Researcher: The target is a TY-Chap central domain-containing protein from Bacteroidales.

Target sequence: MTRHEMVVSVLQSLGFKPQIDDEGDIFIRYQMKTFYVMGSSSDDEDYLVVVFPQMYEVNEGEETKVLAVCNKITREIKLAKVYIDQTLKNVSAGCEFYYNGEESLKTCLDKAIEILGMVRLTFIKTMRSFD

Starting antibody Fv, numbered sequentially along each chain: VH: QVQLQQSGAELVRPGTSVKMSCKAAGYSLTEYYLGWIKQRPGHGLEWIGDISLGDGDINYNEKFKVKATLTADTSSVTAYMQLSSLTSEDSAIYYCTRDEDLLAQYWGQGTLVTVSA VL: DIVMTQSPSSLAMSVGQKVTLSCKSSQSLTFWLMDLQLLAWYQQKPGQSPKMLVYFADLRLSGVPDRFIGSGSGTDFTLTISSVQAEDLADYFCQQVYNELMTFGAGTKLELK

Predicted starting complex, target first:
Amino acid sequence: MTRHEMVVSVLQSLGFKPQIDDEGDIFIRYQMKTFYVMGSSSDDEDYLVVVFPQMYEVNEGEETKVLAVCNKITREIKLAKVYIDQTLKNVSAGCEFYYNGEESLKTCLDKAIEILGMVRLTFIKTMRSFD
Amino acid sequence: QVQLQQSGAELVRPGTSVKMSCKAAGYSLTEYYLGWIKQRPGHGLEWIGDISLGDGDINYNEKFKVKATLTADTSSVTAYMQLSSLTSEDSAIYYCTRDEDLLAQYWGQGTLVTVSA
Amino acid sequence: DIVMTQSPSSLAMSVGQKVTLSCKSSQSLTFWLMDLQLLAWYQQKPGQSPKMLVYFADLRLSGVPDRFIGSGSGTDFTLTISSVQAEDLADYFCQQVYNELMTFGAGTKLELK
């Protein structure tokens, strides 16, 4: 069983409906959001990241506040990495992990998806607290 | 600013079907889900389901999964709801909403459906 | 399934009085890793669509008067109107934001004496 096949199987066992996009990437819909499950390039087979791309659009004048909020959430929330992406216009989030076998993968995916499911709301509330 | 314009009131007979529409205007295409909420006097607000205008992803409240059918037309930015096998319990005001972060932030004006024997 | 219970079902008050509306959920609406209270309040004036007043239990939307004060945590939430005005005649609903079912309470009807 390939890693790709194991991820799909585990996501299904957790009650998700994983799909594969045109680039071959695995994604799910959860709480009206799209999350991708991605690996590294070839040699790091026990590594995965769950990615919430473009969860917030950075408006002009917000950059310093957005960076402070990204830093705060990344520091305080287990597994969550929150950052301005390469476009410099969007905030994305990820939960990265190593796993050891199928049961470990199931636990990691379950927790990563749960955390990412709330990260946007946490981001919005944290942005409001800096006003 | 997001605006949601719903189709007009319907007077229909029991056992028939009705189809209503909700047209969205004004906001970014990155905001994709339109929801439907039923309101009867004395019964509060009941969420029926929602549909993505982007790719047609649908979520139903199990209570309404047989009663309601959600569709969308991406090109006209319009969501539709069809109610089947109408009874007097289906007489209600039906709102469309634009949901963001599980919050019904924007509401249409409502479509009154009256099922009359 | 999350059940949302509002009390009282109706309430009559005079202009200028303080009103407290109760909303209880059958389970905690606090996300277990964060202090995030996943509850919203809506106002519906006669003949109008509902309008969101408060989200995350205590955050007022822009344009909502300061007299509307959301509070609470876990399973117990309140909406307080510190000094009721004539235009506050409406039904008030709470809604859980914890899961995708968007469950609403049955509402509290506010009437003026």

Modeller: Every structure and binding effect here is computed, and none is measured.

Researcher: What happens with heavy Tyr33→Phe and light Phe31→His?

Modeller: The candidate ranks worse than the starting design, which remains the template. Heavy Tyr33 lies against target Met32 and hydrogen-bonds to target Arg29, while light Phe31 rests on target Glu114 and Met118. Removing the hydroxyl or making the light-chain ring more polar could each hurt, but there is no reliable model of the new complex.

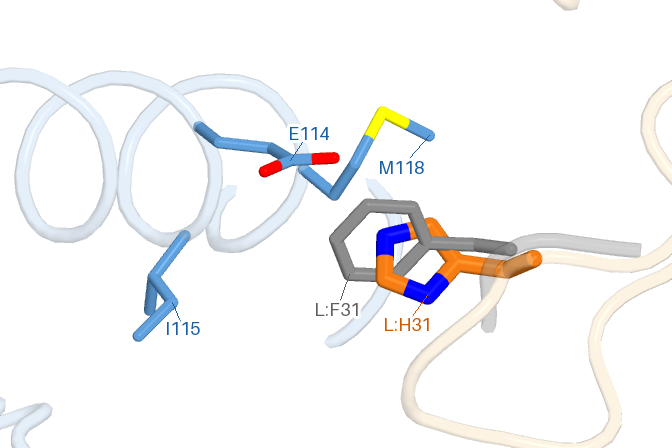
Light Phe31→His, with the old side chain gray, the new one orange, and target Glu114, Ile115 and Met118 blue. Here and below, any dashes link polar atoms that lie close in one sampled model; some don't hold up in repeat predictions, and the text doesn't count them.

Researcher: And heavy Asp101→Glu?

Modeller: Computed binding goes down, so Asp stays. It forms salt bridges with target Lys33 and Arg120 and touches target Leu121. The glutamate's placement is uncertain, but since the charge is unchanged, the site probably prefers the shorter side chain.

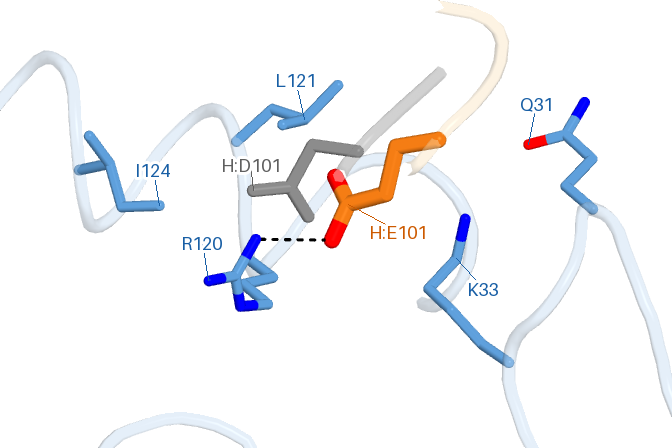
Heavy Asp101→Glu beside target Lys33, Arg120 and Leu121.

Researcher: How about heavy Ser52→Asn with heavy Glu100→Arg?

Modeller: This pair is predicted to bind better and becomes the template. Heavy Asn52 grazes target Arg29, where serine had no stable contact, and heavy Asp57 loses its contact with that arginine. Heavy Arg100 gives up a salt bridge to target Arg120 and lies against it instead. Arginines can stack despite their like charges, but these contacts do not clearly explain the gain.

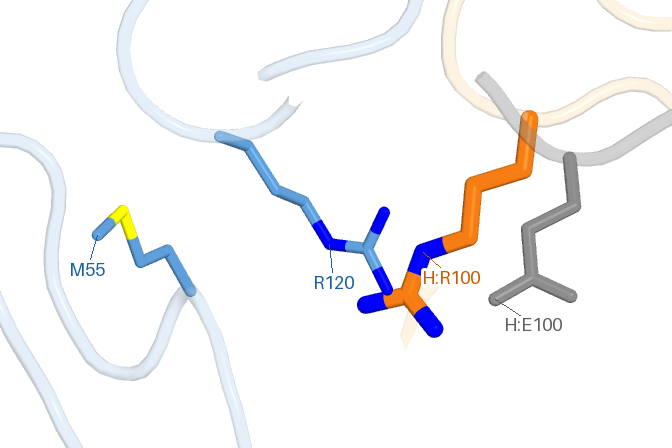
Heavy Glu100→Arg near target Met55 and Arg120.

Researcher: What does light Leu59→Tyr do?

Modeller: It ranks about the same, leaving the template unchanged. Leucine touches target Lys125, whereas tyrosine meets target Arg128. Light Tyr55 also settles against Arg128 and heavy Asp57 regains target Arg29, but light Arg60 loses a backbone hydrogen bond with Arg128. The exchanges may simply cancel.

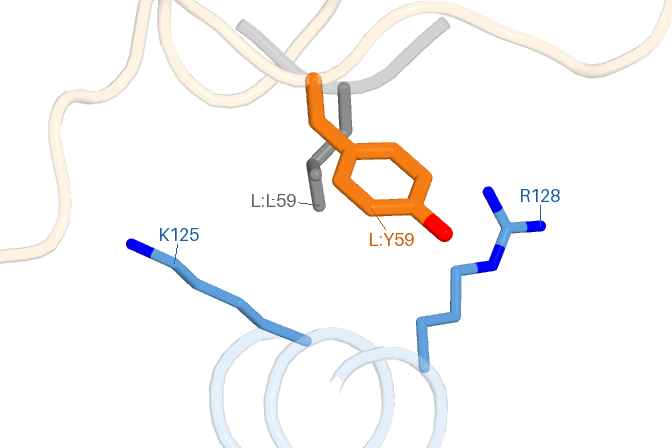
Light Leu59→Tyr with target Lys125 and Arg128.

Researcher: What about heavy Glu31→Phe?

Modeller: That is expected to be a far weaker binder and is dropped. The glutamate, in CDR-H1, only brushes target Met32, and the new complex cannot be placed with confidence. So slight a contact does not account for the loss.

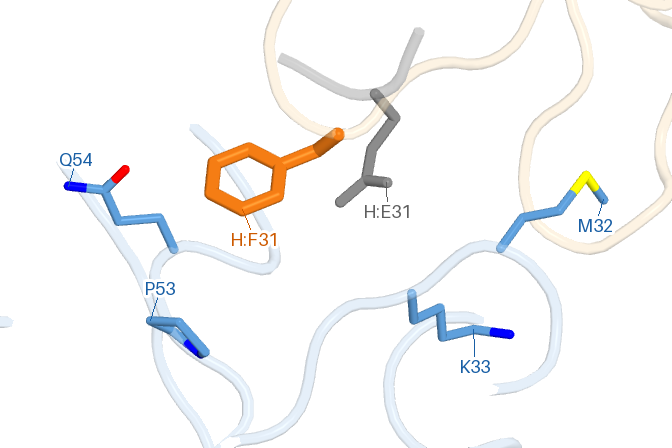
Heavy Glu31→Phe near target Met32, Lys33 and Gln54.

Researcher: And heavy Tyr33→Glu, heavy Asp50→Val and light Asn99→Gln together?

Modeller: They rank worse, and none is kept. Heavy Glu33 replaces the hydrogen bond to target Arg29 with a salt bridge and still touches target Met32. Heavy Asp57 also pairs with Arg29, heavy Val50 meets Met32 more fully than aspartate did, and light 99 skims target Gln31 either way. These contacts look favorable, so the cause is unclear.

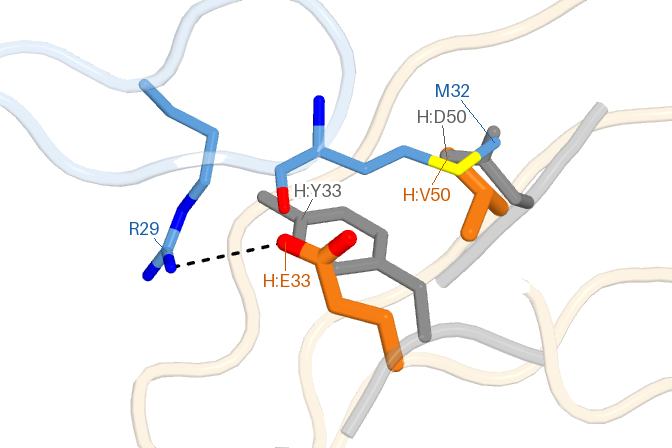
Heavy Tyr33→Glu and Asp50→Val around target Arg29 and Met32.

Researcher: How do heavy Asp101→Gln and light Leu36→Ile fare?

Modeller: Computed binding falls sharply, and the template stands. Neutral glutamine cannot reproduce the salt bridges to target Lys33 and Arg120, which is a plausible cause. However, isoleucine may also disturb light Leu36's contact with target Lys125, and no dependable structure shows either change.

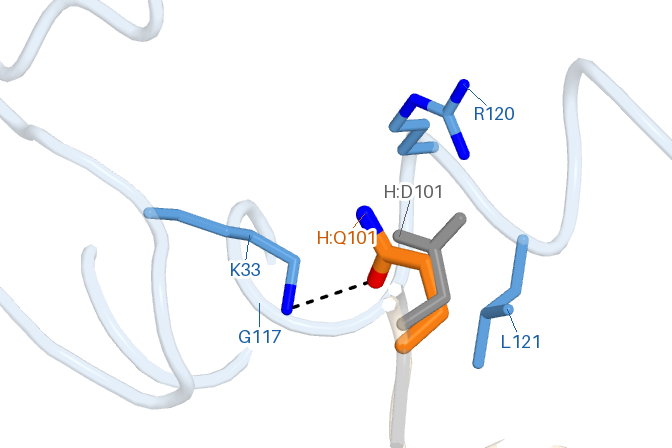
Heavy Asp101→Gln among target Lys33, Arg120 and Leu121.

Researcher: What of light Leu36→Arg with light Tyr55→Ala?

Modeller: The candidate ranks far worse and is set aside. In the template, light Leu36 touches target Lys125, and the framework residue light Tyr55 hydrogen-bonds to target Arg128. The new arrangement is uncertain, but arginine may be repelled by this basic stretch of helix, and alanine's side chain cannot hydrogen-bond.

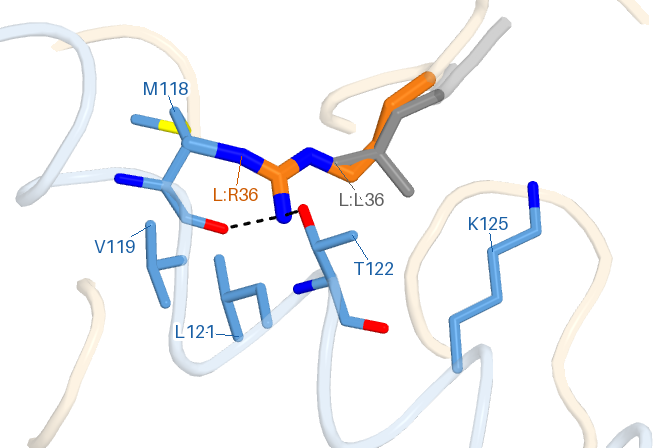
Light Leu36→Arg beside target Leu121, Thr122 and Lys125.

Researcher: And light Trp32→Glu?

Modeller: Computed binding goes up, making this the template. The tryptophan, in CDR-L1, lies against target Lys111, Glu114 and Ile115 and hydrogen-bonds to Glu114, while glutamate holds no lasting contact. The contacts leave the gain unexplained, though the large ring appears dispensable.

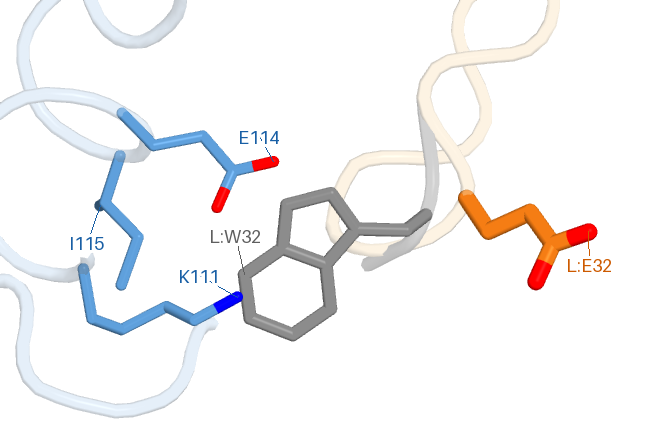
Light Trp32→Glu near target Lys111, Glu114 and Ile115.

Researcher: What comes of heavy Asp55→Asn, light Phe56→Met and light Tyr98→His?

Modeller: This candidate is expected to be a much stronger binder, and all three substitutions enter the template. Heavy 55 trades its salt bridge with target Arg29 for contact with target Phe27. Light Met56 keeps phenylalanine's contact with target Leu121 but not Lys125. Light His98 makes a backbone hydrogen bond with target Gln31, where tyrosine only skimmed target Gln31 and Met118. Heavy Tyr33 now leans on target Arg29 and Lys33 without its hydrogen bond, and heavy Trp47 reaches target Met32. This comparison cannot credit any one substitution.

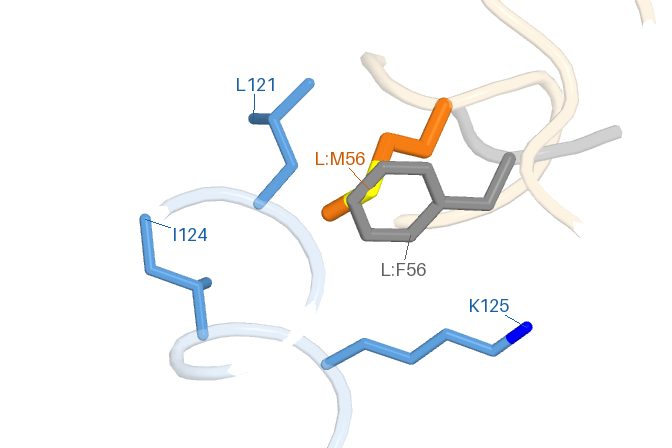
Light Phe56→Met with target Leu121, Ile124 and Lys125.

Researcher: How about heavy Glu31→Phe, Asn55→Asp and Gln105→Asp, plus light Leu59→Tyr?

Modeller: The set ranks better and becomes the template. Heavy Phe31 reaches target Gln54, where glutamate had no stable contact. Heavy Asp55 leaves target Phe27 and restores the bridge to target Arg29, while heavy 105 has no regular partner in either form. Light Tyr59 keeps leucine's contact with target Arg128 and adds target Ile124. Light Met34 and Leu36 extend their helix contacts, while heavy Tyr33 and Trp47 lose their recent gains. Earlier, heavy Phe31 alone was very costly and light Tyr59 neutral, so their effects may depend on context, or the other substitutions may compensate.

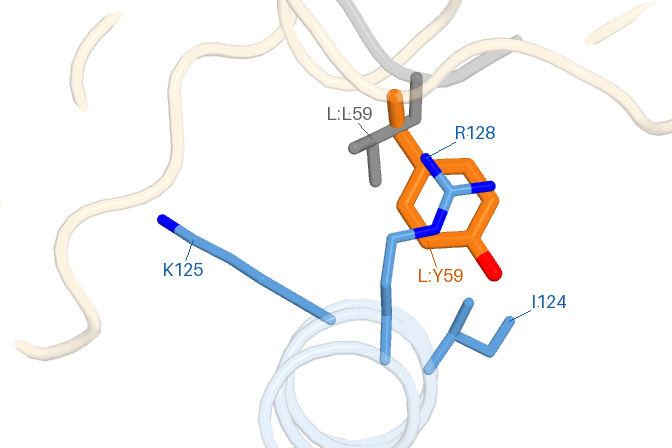
Light Leu59→Tyr alongside target Ile124, Lys125 and Arg128.

Researcher: What happens with heavy Gly54→Leu, light Leu33→Lys and light Met56→Phe?

Modeller: They are predicted to bind far worse and are not kept. Heavy 54 has no firm contact before or after. Light 33 exchanges hydrophobic contact with target Ile115 for a salt bridge to target Glu114, but sits near the like charge of target Lys111. Light Phe56 touches target Leu121, Ile124 and Lys125, as methionine does in the template. Despite new polar contacts elsewhere, heavy Asp101 loses its bridge to target Lys33. Several of these changes could contribute.

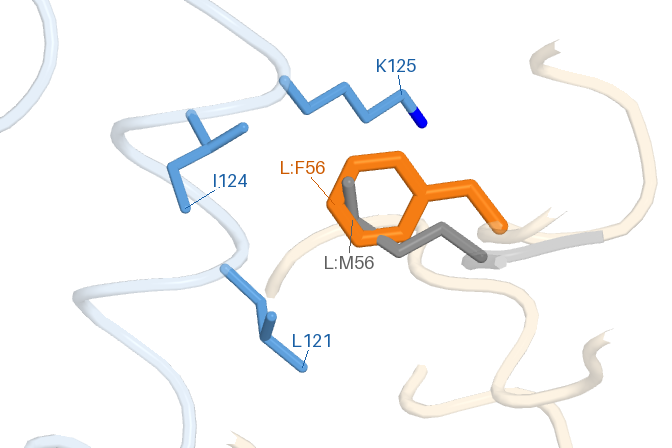
Light Met56→Phe beside target Leu121, Ile124 and Lys125.

Researcher: And light Met34→Ile?

Modeller: It ranks worse, so methionine stays. Light Met34 spans target Ile77, Ile115, Met118, Val119 and Thr122. Isoleucine misses Ile115 and Val119, and light Asp35 loses its backbone hydrogen bond with target Lys125. A long, flexible side chain seems to fill this hydrophobic patch better than a short, branched one.

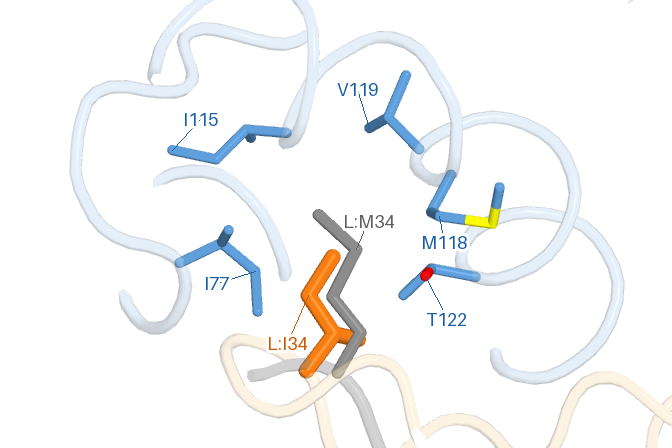
Light Met34→Ile among target Ile77, Ile115, Met118, Val119 and Thr122.

Researcher: What does light Met56→Phe do alone?

Modeller: Computed binding drops steeply, and the template keeps methionine. The ring retains target Leu121 and Lys125 but loses target Ile124. Heavy Phe31 and Asp57 gain contacts, while heavy Asp99, heavy Leu102 and light Leu36 lose some. This isolates light 56 as important. Phenylalanine did reach Ile124 in the three-substitution candidate that also ranked far worse, so the rigid ring may unsettle the wider fit.

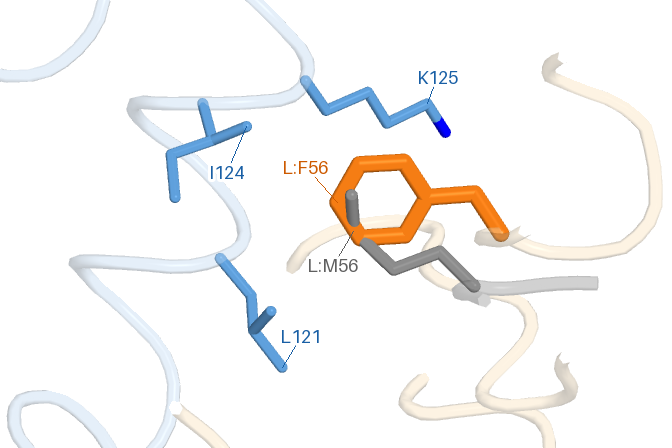
Light Met56→Phe with target Leu121, Ile124 and Lys125.

Researcher: How do heavy Asn52→Leu and Leu102→Phe fare with light Phe31→Leu and Asn99→Asp?

Modeller: The result is expected to be a much weaker binder, so the template holds. Heavy Leu52 gains a faint contact with target Arg29, and light Asp99 loses one with target Gln31. Heavy Phe102 covers target Gln31 and Met32 as leucine did. Light Leu31 keeps target Met118 but loses target Glu114. Although light Glu100 gains a hydrogen bond to target Tyr30, light Met34, Leu38 and Met56 lose target Val119, Met118 and Ile124, respectively. Looser packing along the helix may be responsible, but no single substitution can be blamed.

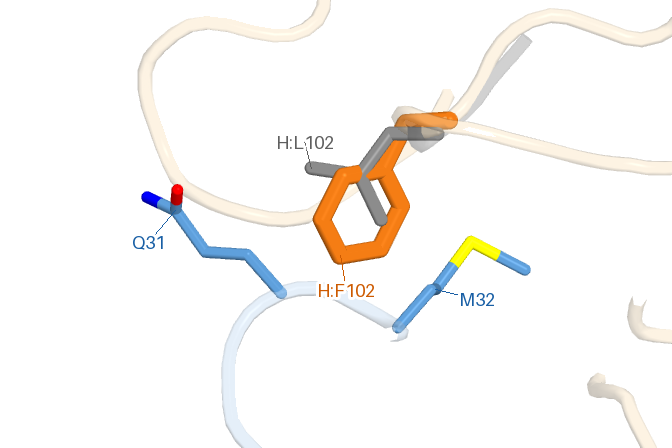
Heavy Leu102→Phe near target Gln31 and Met32.

Researcher: Which design ranks best overall?

Modeller: The current template, which is predicted to bind far better than the start. It carries heavy Glu31→Phe, Ser52→Asn, Glu100→Arg and Gln105→Asp, with light Trp32→Glu, Phe56→Met, Leu59→Tyr and Tyr98→His.

Its sequence: VH: QVQLQQSGAELVRPGTSVKMSCKAAGYSLTFYYLGWIKQRPGHGLEWIGDINLGDGDINYNEKFKVKATLTADTSSVTAYMQLSSLTSEDSAIYYCTRDRDLLADYWGQGTLVTVSA VL: DIVMTQSPSSLAMSVGQKVTLSCKSSQSLTFELMDLQLLAWYQQKPGQSPKMLVYMADYRLSGVPDRFIGSGSGTDFTLTISSVQAEDLADYFCQQVHNELMTFGAGTKLELK

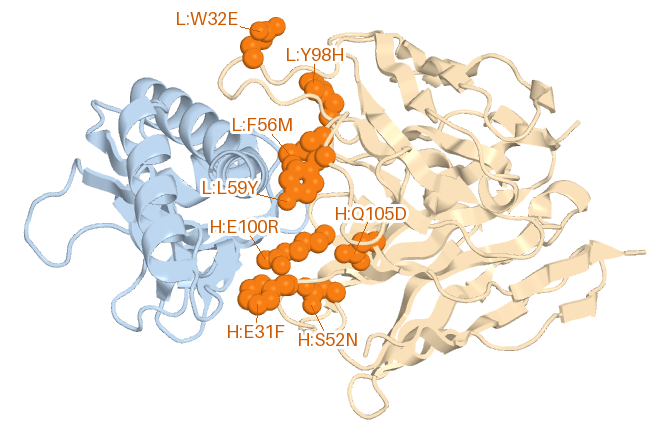
The whole final complex, with the target pale blue, the binder pale orange, and side chains that differ from the start as orange spheres.

Researcher: What does this target want from a binder?

Modeller: The predictions favor hydrophobic light-chain residues along the target's helical face, from Ile115 to Lys125. Flexible methionines at light 34 and 56 have the clearest support, with light Phe31, Leu33, Leu36, Leu38, Tyr55 and Tyr59 completing that surface.

On the heavy chain, they favor a short acid at 101, bridging target Lys33 and Arg120. Heavy Tyr33, Asp99 and Leu102 surround target Met32, and heavy Asp55 pairs with target Arg29. Salt bridges alone are a poor guide, since candidates improve while losing them at heavy 55 or 100.

The predictions argue against lengthening heavy Asp101, isoleucine at light 34 and phenylalanine at light 56. Neutralizing heavy Asp101, replacing heavy Tyr33 or light Phe31, and putting positive charge at light 33 or 36 also look unfavorable, though that evidence comes only from combined substitutions.